# Reading an antibody interface with a DUF4437 protein

The target is a bacterial DUF4437 domain-containing protein: MSAKTLLVAATTLVLSPCLAAEPLAGNRYVPADKLPWYKEAPDLPVQLAPLWGDRAKGEGGTLLRTPGGFDSGLHNHTADYWAVVIEGEWRHWVPSTGEGKGVVLKPGAHWTQIKDQWHQDACVSKIPCTIFLFNRDPYVTHFPK

The starting antibody Fv, numbered sequentially along each chain, is: VH: QVQLQESGPGLVKPSETLSLTCTVSGFEVEYYDLHWVRQAPGKGLEWLGVIYPYGETYYNTPFTSRLTISVDTSKNQFSLKLSSVTAADTAVYYCARNRFNVLDHWGQGTLVTVSS VL: EIVLTQSPDFQSVTPKEKVTITCRASQSVGTFLHWYQQKPDQSPKLLIKHISTLQSGIPSRFSGSGSGTDFTLTINSLEAEDAATYYCQQMNFGGATFGQGTKLEIK

Here is the predicted structure of the unmutated complex.
């Protein structure tokens, strides 16, 4: 009986994880009235329009739109994000530390949020708010239970 | 199951402080905006104020000098104090939870009578 | 301050009829306008949130509509159990405002 040589294939696939993003196949132009808005959840008054990527699975650029007066309540995300105000006036703050309290972000303003940190957002203008949001890593939102 | 329940004395003398507690279950008070609303007998609903996570408050203008809302995270409770009460403060008092700009869950209410 | 004015204050209604209650805001309130039902000796119960979204467990005979300053609650086929007081409410910018209420009675 010959002994089988068990090839221990590294069962850890070293995920080919640090490949550069795929090149664009070409230029793309989407008029604002053709953006693919959808609601993330039925009872959350927030709309999203993906510009590129699927933010739940990896890198993406997303427009987020809310009614004026929207208040997100306390929440967090599984990924860092970078954001710019496109329309309206926005507030973002971290209640536990006081970071961002009292700051009103007007169109063109930029902020960042680290992953897993509880924070709050509000649209403080009467007109709707539109935010551009960039994430590198899979981005899932958690509200309190 | 999300539940809220008000408790406290049902009778308060004029000029004294009305003090109520809301005990909650099914969620943790430190993560939600929490509101007090009252209703005088035969009258409509009147919003009193809100407490936000980590203790910031915002009160309806007529009550800013008399109202204190606070949270006890260790007991999963939040509270109302209204000082210098008069007969006009006789009402059913409700606690309520905010989610996405709406008061989605309310306590059963407790009547407080201000009488000598 | 935003004032919400409901109409009518009171209405006596026959079962199976369509009932319409209006709520007018003193200024535009956007989408955070809600409707509550309050039966005698009970706490308010959320019926409709964000103008027109029916709360889970609420019968489909209830509906909401409107925009800007003018909003409507409709009961398409009134049932006896719908005898109650109805309140509109707005919740923008941290605070809340209630309408004065509309009482519906059967008959």
């Amino acid at each position: 009986m010959s002994a089988k040589t068990l090839l221990v294939a590294a069962t850890t696939l070293v995920l080919s994880p640090c490949l550069a993003a795929e090149p664009l196949a070409g230029n793309r132009y989407v008029p604002a009235d053709k953006l693919p808005w959808y609601k993330e959840a039925p009872d959350l008054p927030v709309q999203l329009a993906p510009l590129w990527g699927d933010r739940a699975k990896g890198e993406g650029g997303t427009l987020l739109r809310t009614p004026g007066g929207f208040d997100s309540g306390l929440h967090n995300h599984t990924a860092d994000y970078w954001a710019v105000v496109i329309e309206g006036e926005w507030r973002h703050w971290v209640p536990s530390t006081g970071e961002g309290k009292g700051v009103v972000l007007k169109p063109g303003a930029h902020w960042t949020q680290i992953k897993d940190q509880w924070h709050q957002d509000a649209c403080v203008s009467k007109i709707p708010c539109t935010i551009f949001l960039f994430n590198r890593d899979p981005y899932v939102t958690h509200f309190p239970k | 199951q999300v539940q809220l329940q008000e408790s406290g004395p049902g009778l308060v003398k004029p000029s004294e402080t009305l003090s109520l507690t809301c005990t909650v279950s099914g969620f943790e008070v430190e993560y939600y905006d929490l509101h007090w609303v009252r209703q005088a007998p035969g009258k409509g609903l009147e919003w009193l104020g809100v407490i936000y996570p980590y203790g910031e408050t915002y009160y309806n203008t007529p009550f800013t000098s008399r109202l204190t809302i606070s949270v006890d995270t260790s007991k999963n409770q939040f509270s109302l104090k209204l000082s210098s009460v008069t007969a006009a403060d006789t009402a059913v008092y409700y606690c309520a939870r905010n989610r996405f700009n709406v008061l989605d869950h309310w306590g059963q209410g407790t009547l407080v009578t201000v009488s000598s | 301050e935003i004032v919400l004015t409901q109409s009518p204050d009171f209405q006596s209604v026959t079962p199976k009829e369509k009932v319409t209650i209006t709520c007018r805001a003193s200024q535009s309130v956007g989408t955070f306008l809600h409707w509550y039902q309050q039966k005698p000796d009970q706490s308010p119960k959320l019926l409709i949130k964000h103008i027109s979204t029916l709360q889970s467990g609420i019968p489909s005979r209830f509906s909401g509509s409107g925009s800007g300053t003018d909003f409507t609650l409709t009961i398409n086929s009134l049932e006896a159990e719908d005898a109650a007081t109805y309140y509109c409410q707005q919740m923008n910018f941290g605070g809340a405002t209630f309408g004065q209420g509309t009482k519906l009675e059967i008959k």

All structures and changes in binding described here are computed predictions, not measurements.

## The heavy-chain loops

Q: What does heavy-chain Y32→I/N101→H, in CDR-H1 and CDR-H3, do to the starting design?

A: The predicted effect is negative, so the starting design stays. Heavy-chain N101 hydrogen-bonds to the backbone of target G69 and D71; histidine still rests against target F70 and D71 but loses the bond to G69. Heavy-chain I32 keeps touching target P144, without tyrosine's hydrogen bonds to the backbone of P144 and K145. Either substitution could be responsible.

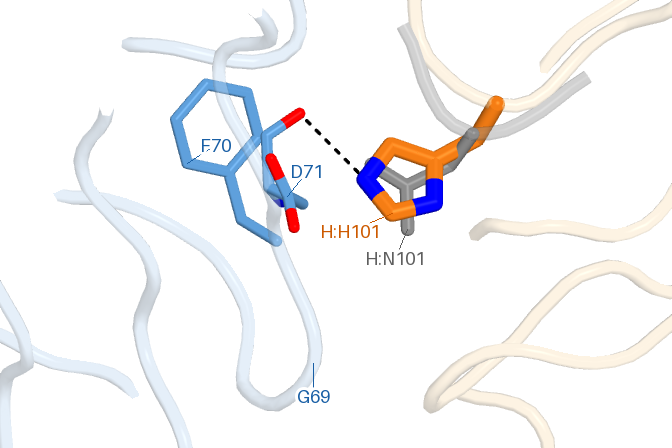
Heavy-chain N101→H, with the old side chain in gray, the new one in orange, and target G69, F70 and D71 in blue. The close-ups each come from a single predicted structure, whose polar contacts are dashed; only those that persist from model to model count as bonds in the text.

Q: How does heavy-chain Y52→W/E56→L fare in CDR-H2?

A: It has a negative predicted effect and is set aside. Heavy-chain E56 forms a salt bridge with target K101, whereas uncharged leucine finds no lasting partner. Heavy-chain Y52 has no stable contact at this stage, and tryptophan only grazes target D71 and Q120. The design seems to trade a charge pair for hydrophobic bulk with little to lie against.

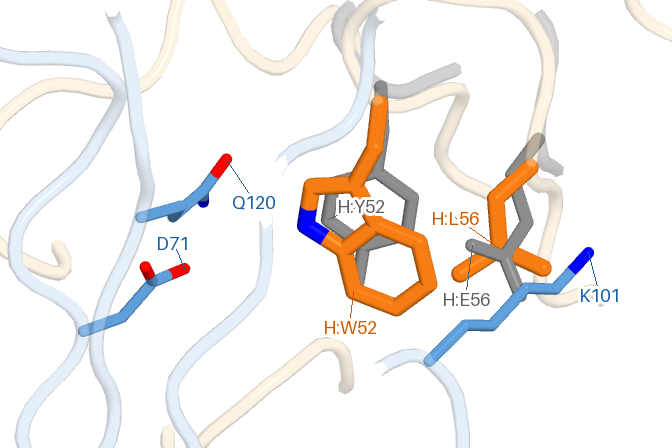
Heavy-chain Y52→W/E56→L beside target D71, K101 and Q120.

## CDR-L3, CDR-H3 and CDR-H1

Q: What follows from light-chain N92→S in CDR-L3?

A: The predicted effect is positive, making this the best design so far. Asparagine brushes target G68 and G69, and serine brushes only G69, so its own contacts explain little. Next door, however, light-chain F93 gains a backbone-to-backbone hydrogen bond with target G69. Farther away, heavy-chain D33 gains a hydrogen bond to target Q120, and heavy-chain E56 a salt bridge with target R91. A smaller side chain may let the loop settle more comfortably against the glycines.

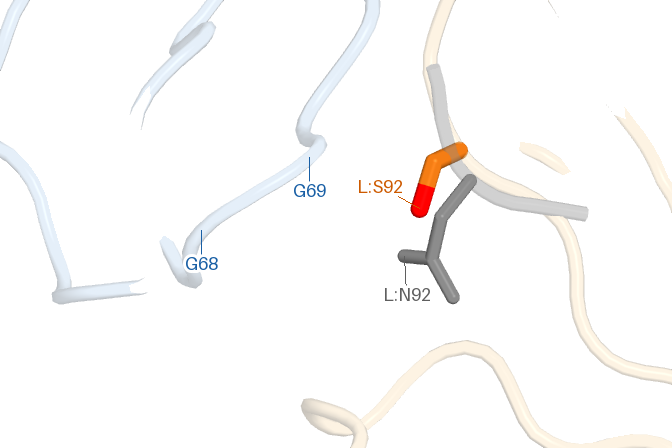
Light-chain N92→S beside target G68 and G69.

Q: What happens when heavy-chain Y32→D/light-chain F93→M is added to that design?

A: Here the predicted effect is strongly negative, and neither substitution is kept. Heavy-chain D32 loses hold of target P144 and K145 altogether. Light-chain F93 lies against target D71, W93 and A122, while methionine touches V124 instead and the backbone bond to G69 disappears. The heavy-chain links to target R91, W118 and Q120 also go. Removing both aromatic rings probably loosens the fit broadly, though their shares cannot be separated.

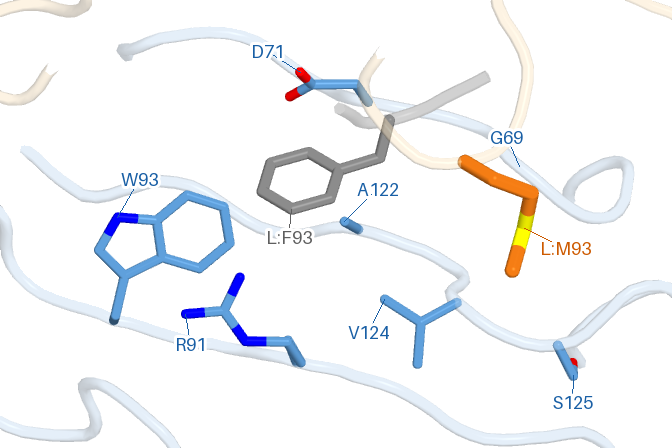
Light-chain F93→M among target G69, D71, W93, A122 and V124.

Q: What about heavy-chain F100→M alone, in CDR-H3?

A: Its predicted effect is negative, and phenylalanine stays. The ring spans target D43, L44, P45 and F143, but methionine reaches only L44 and F143. Both side chains are hydrophobic, which suggests that this patch also rewards the breadth and rigidity of a ring.

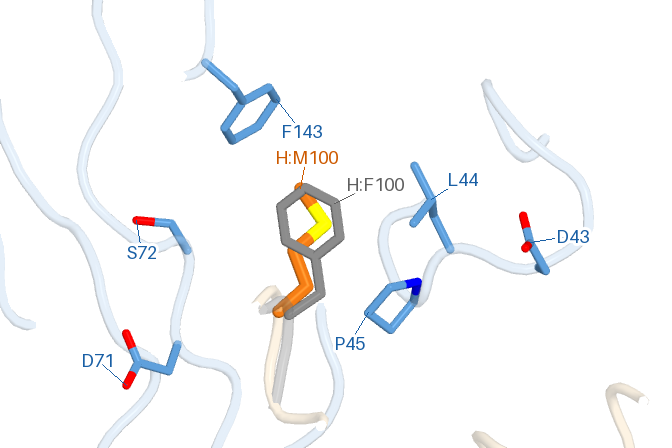
Heavy-chain F100→M beside target D43, L44, P45 and F143.

## In and around CDR-H1 and CDR-L1

Q: How does the design respond to heavy-chain Y32→F/light-chain G30→S?

A: The pair has a positive predicted effect, and both substitutions join the best design so far. Light-chain G30 makes no lasting contact, whereas serine touches target G68 and hydrogen-bonds to its backbone. Heavy-chain F32 stays against target P144 while giving up tyrosine's hydrogen bonds, so those bonds appear dispensable in this setting. The new serine contact is a plausible source of the gain, but neither substitution is tested alone.

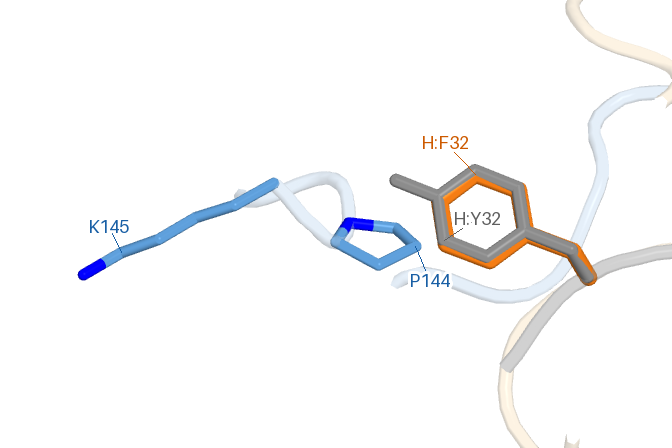
Heavy-chain Y32→F beside target P144 and K145.

Q: What comes of light-chain T31→W/S92→N, which enlarges a CDR-L1 residue and restores the original asparagine in CDR-L3?

A: The predicted effect is negative, so the pair is dropped. Light-chain T31 touches target P67, and tryptophan extends that contact to P45. Light-chain N92 again skims target G68 as well as G69, and light-chain F93 gains packing. Meanwhile, heavy-chain D33, Y52 and E56 lose their polar links to target Q120, D71 and R91, respectively. The earlier preference for serine makes the reversal a suspect and leaves tryptophan's own effect uncertain.

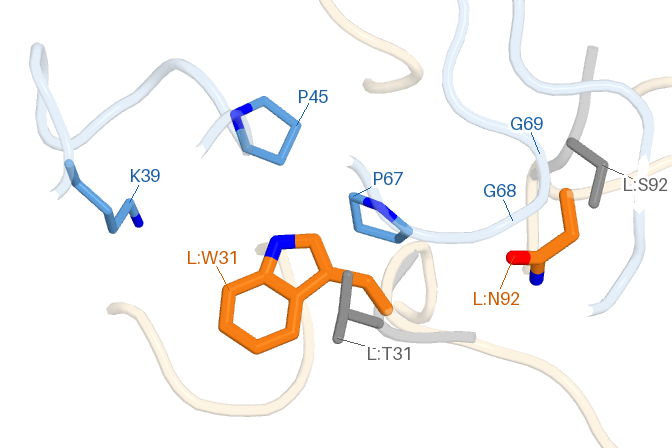
Light-chain T31→W/S92→N near target P45, P67, G68 and G69.

Q: What does heavy-chain Y31→F do in CDR-H1?

A: The predicted effect is neutral, and the best design so far keeps its tyrosine. Either ring sits against target L74, W118 and P144. On this largely nonpolar patch, the hydroxyl seems to contribute little.

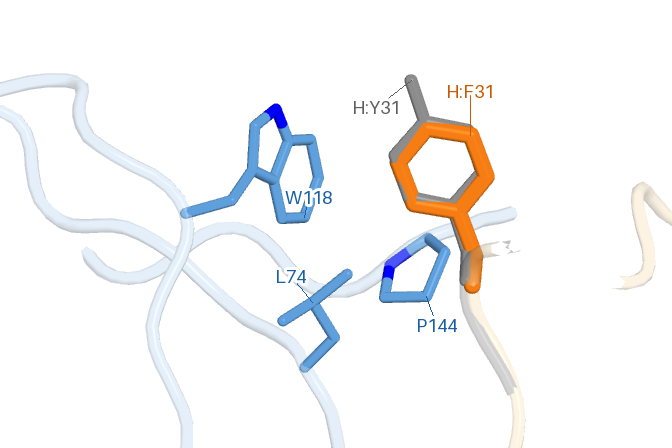
Heavy-chain Y31→F among target L74, W118 and P144.

## In and around CDR-H2 and CDR-H3

Q: How does heavy-chain Y52→L/N101→S, which shrinks a side chain in each of these loops, compare?

A: The predicted effect is negative, and neither is carried forward. In the best design so far, heavy-chain Y52 hydrogen-bonds to target D71; leucine cannot, and touches target W93 instead. Heavy-chain S101 retains the bond to the backbone of target D71 but loses the one to G69, along with asparagine's packing on F70 and D71. Heavy-chain N98 also lets go of target D71. A thinner polar network is a likely explanation.

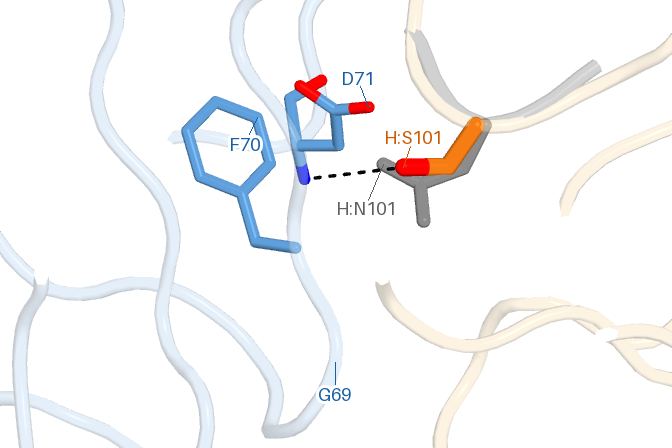
Heavy-chain N101→S beside target G69, F70 and D71.

Q: And what of heavy-chain N101→R/light-chain S92→T?

A: This design is also discarded, with a negative predicted effect. Heavy-chain R101 forms a salt bridge with target D71 and still bonds to G69, but it gives up the D71 backbone bond and the contact with F70. Heavy-chain Y52 loses its bond to target D71 too. Light-chain T92 adds only a faint touch on target G68. Either substitution may be at fault, but an attractive charge pair is not enough to carry the design.

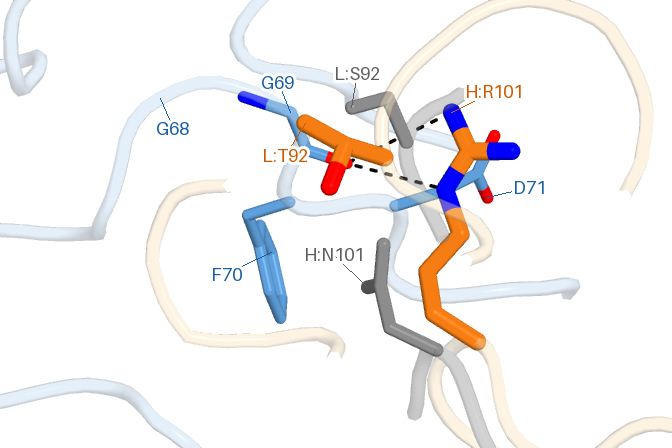
Heavy-chain N101→R/light-chain S92→T beside target G68, G69, F70 and D71.

Q: What results from heavy-chain P53→Y/R99→K?

A: A negative predicted effect leaves the best design so far unchanged. Heavy-chain P53 touches target L74, and tyrosine spreads onto G73, P95 and Q120 as well. Neither arginine nor lysine at heavy-chain 99 holds a steady contact here. Despite some gains elsewhere, heavy-chain Y31, D33 and Y52 lose their links to target W118, Q120 and D71, respectively. Replacing a compact, rigid proline may disturb how nearby residues meet the target.

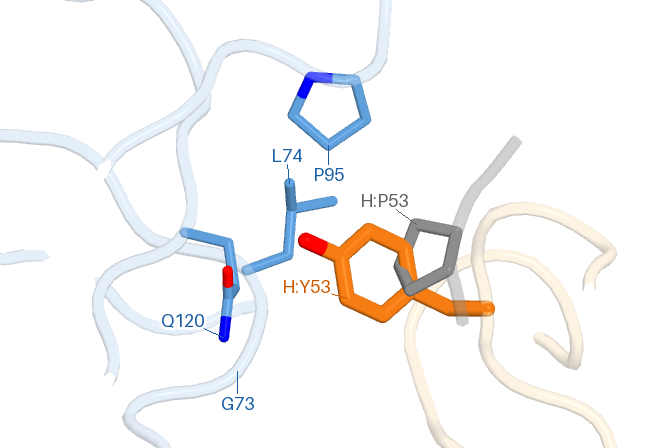
Heavy-chain P53→Y near target G73, L74, P95 and Q120.

Q: How does heavy-chain R97→F, at the base of CDR-H3, turn out?

A: The predicted effect is negative, so arginine remains. It only just reaches target K145, and phenylalanine has no stable contact, so direct interactions hardly explain the result. Some packing is gained elsewhere, but the heavy-chain links to target W118, Q120 and D71 are lost as in the previous design. Arginine may help support the shape of the loops.

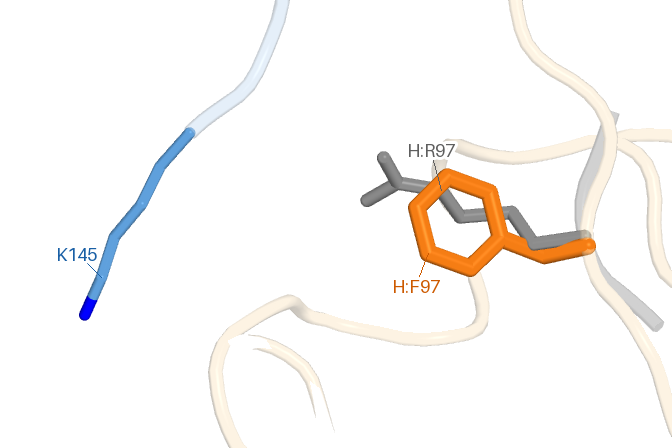
Heavy-chain R97→F near target K145.

## Along target G68 to D71

Q: What does light-chain S30→R do in CDR-L1?

A: Its predicted effect is strongly negative, and serine is retained. Arginine lies against target P67 and G68 but lacks serine's hydrogen bond to the G68 backbone. Heavy-chain N98 also loses its bond to target D71, and heavy-chain F100 its contact with target P45. This site appears to suit a short hydrogen-bonding side chain much better than a long, charged one.

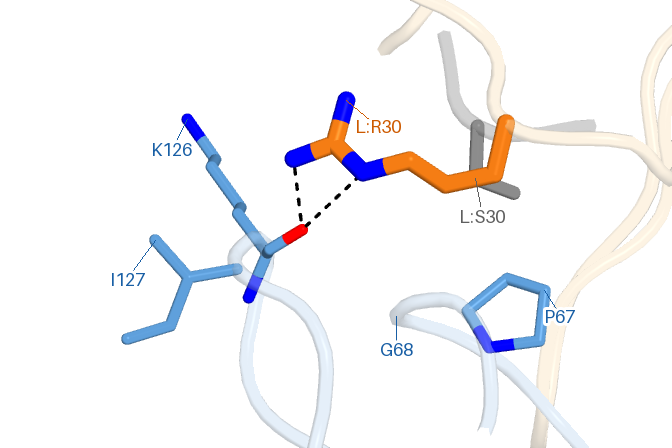
Light-chain S30→R near target P67, G68, K126 and I127.

Q: What happens with heavy-chain D33→N/D104→E, in CDR-H1 and CDR-H3?

A: The predicted effect is positive, and both substitutions are kept. Heavy-chain D33 hydrogen-bonds to target Q120 but puts its negative charge close to that of target D71. Neutral asparagine bonds to D71 instead, although heavy-chain N98 loses its own bond there. Neither acid at heavy-chain 104 makes a lasting contact. Relief of charge repulsion is a natural reading, though an indirect contribution from heavy-chain E104 cannot be excluded.

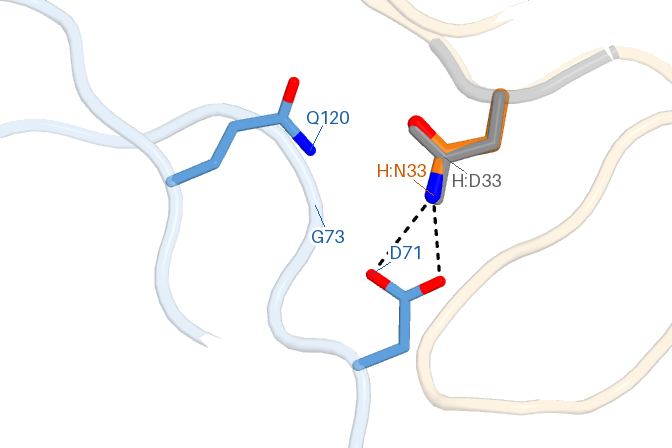
Heavy-chain D33→N beside target D71, G73 and Q120.

## The whole interface

That design is the best overall, carrying heavy-chain Y32→F/D33→N/D104→E and light-chain G30→S/N92→S. Relative to the start, their combined predicted effect is strongly positive, and the interface is modelled with confidence.

Its sequence is: VH: QVQLQESGPGLVKPSETLSLTCTVSGFEVEYFNLHWVRQAPGKGLEWLGVIYPYGETYYNTPFTSRLTISVDTSKNQFSLKLSSVTAADTAVYYCARNRFNVLEHWGQGTLVTVSS VL: EIVLTQSPDFQSVTPKEKVTITCRASQSVSTFLHWYQQKPDQSPKLLIKHISTLQSGIPSRFSGSGSGTDFTLTINSLEAEDAATYYCQQMSFGGATFGQGTKLEIK

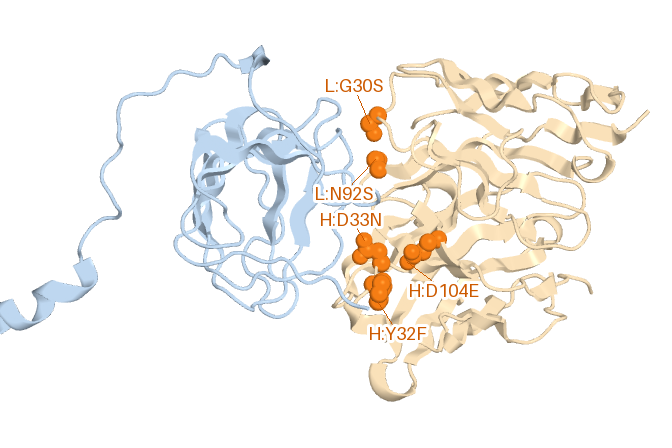
The final complex, with the target in pale blue, the binder in pale orange, and side chains that differ from the start as orange spheres.

The predictions favor aromatic rings on the target's nonpolar patches: heavy-chain F100 against target L44, P45 and F143, tyrosine or phenylalanine at heavy-chain 31 against target L74 and W118, and heavy-chain F32 against target P144. Light-chain F93 also seems worth keeping, though its replacement is tested only in a pair. Light-chain F32 and heavy-chain Y54 supply further modelled packing but are never varied.

Along target G68 to D71, they favor compact, uncharged polar residues: serine at light-chain 30 and 92, and asparagine at heavy-chain 33 and 101, supported by the hydrogen bond from heavy-chain Y52. They disfavor arginine at light-chain 30, methionine at heavy-chain 100 and phenylalanine at heavy-chain 97. Paired substitutions also suggest avoiding a negative charge beside target D71, and bulk that adds local contact at the expense of existing hydrogen bonds.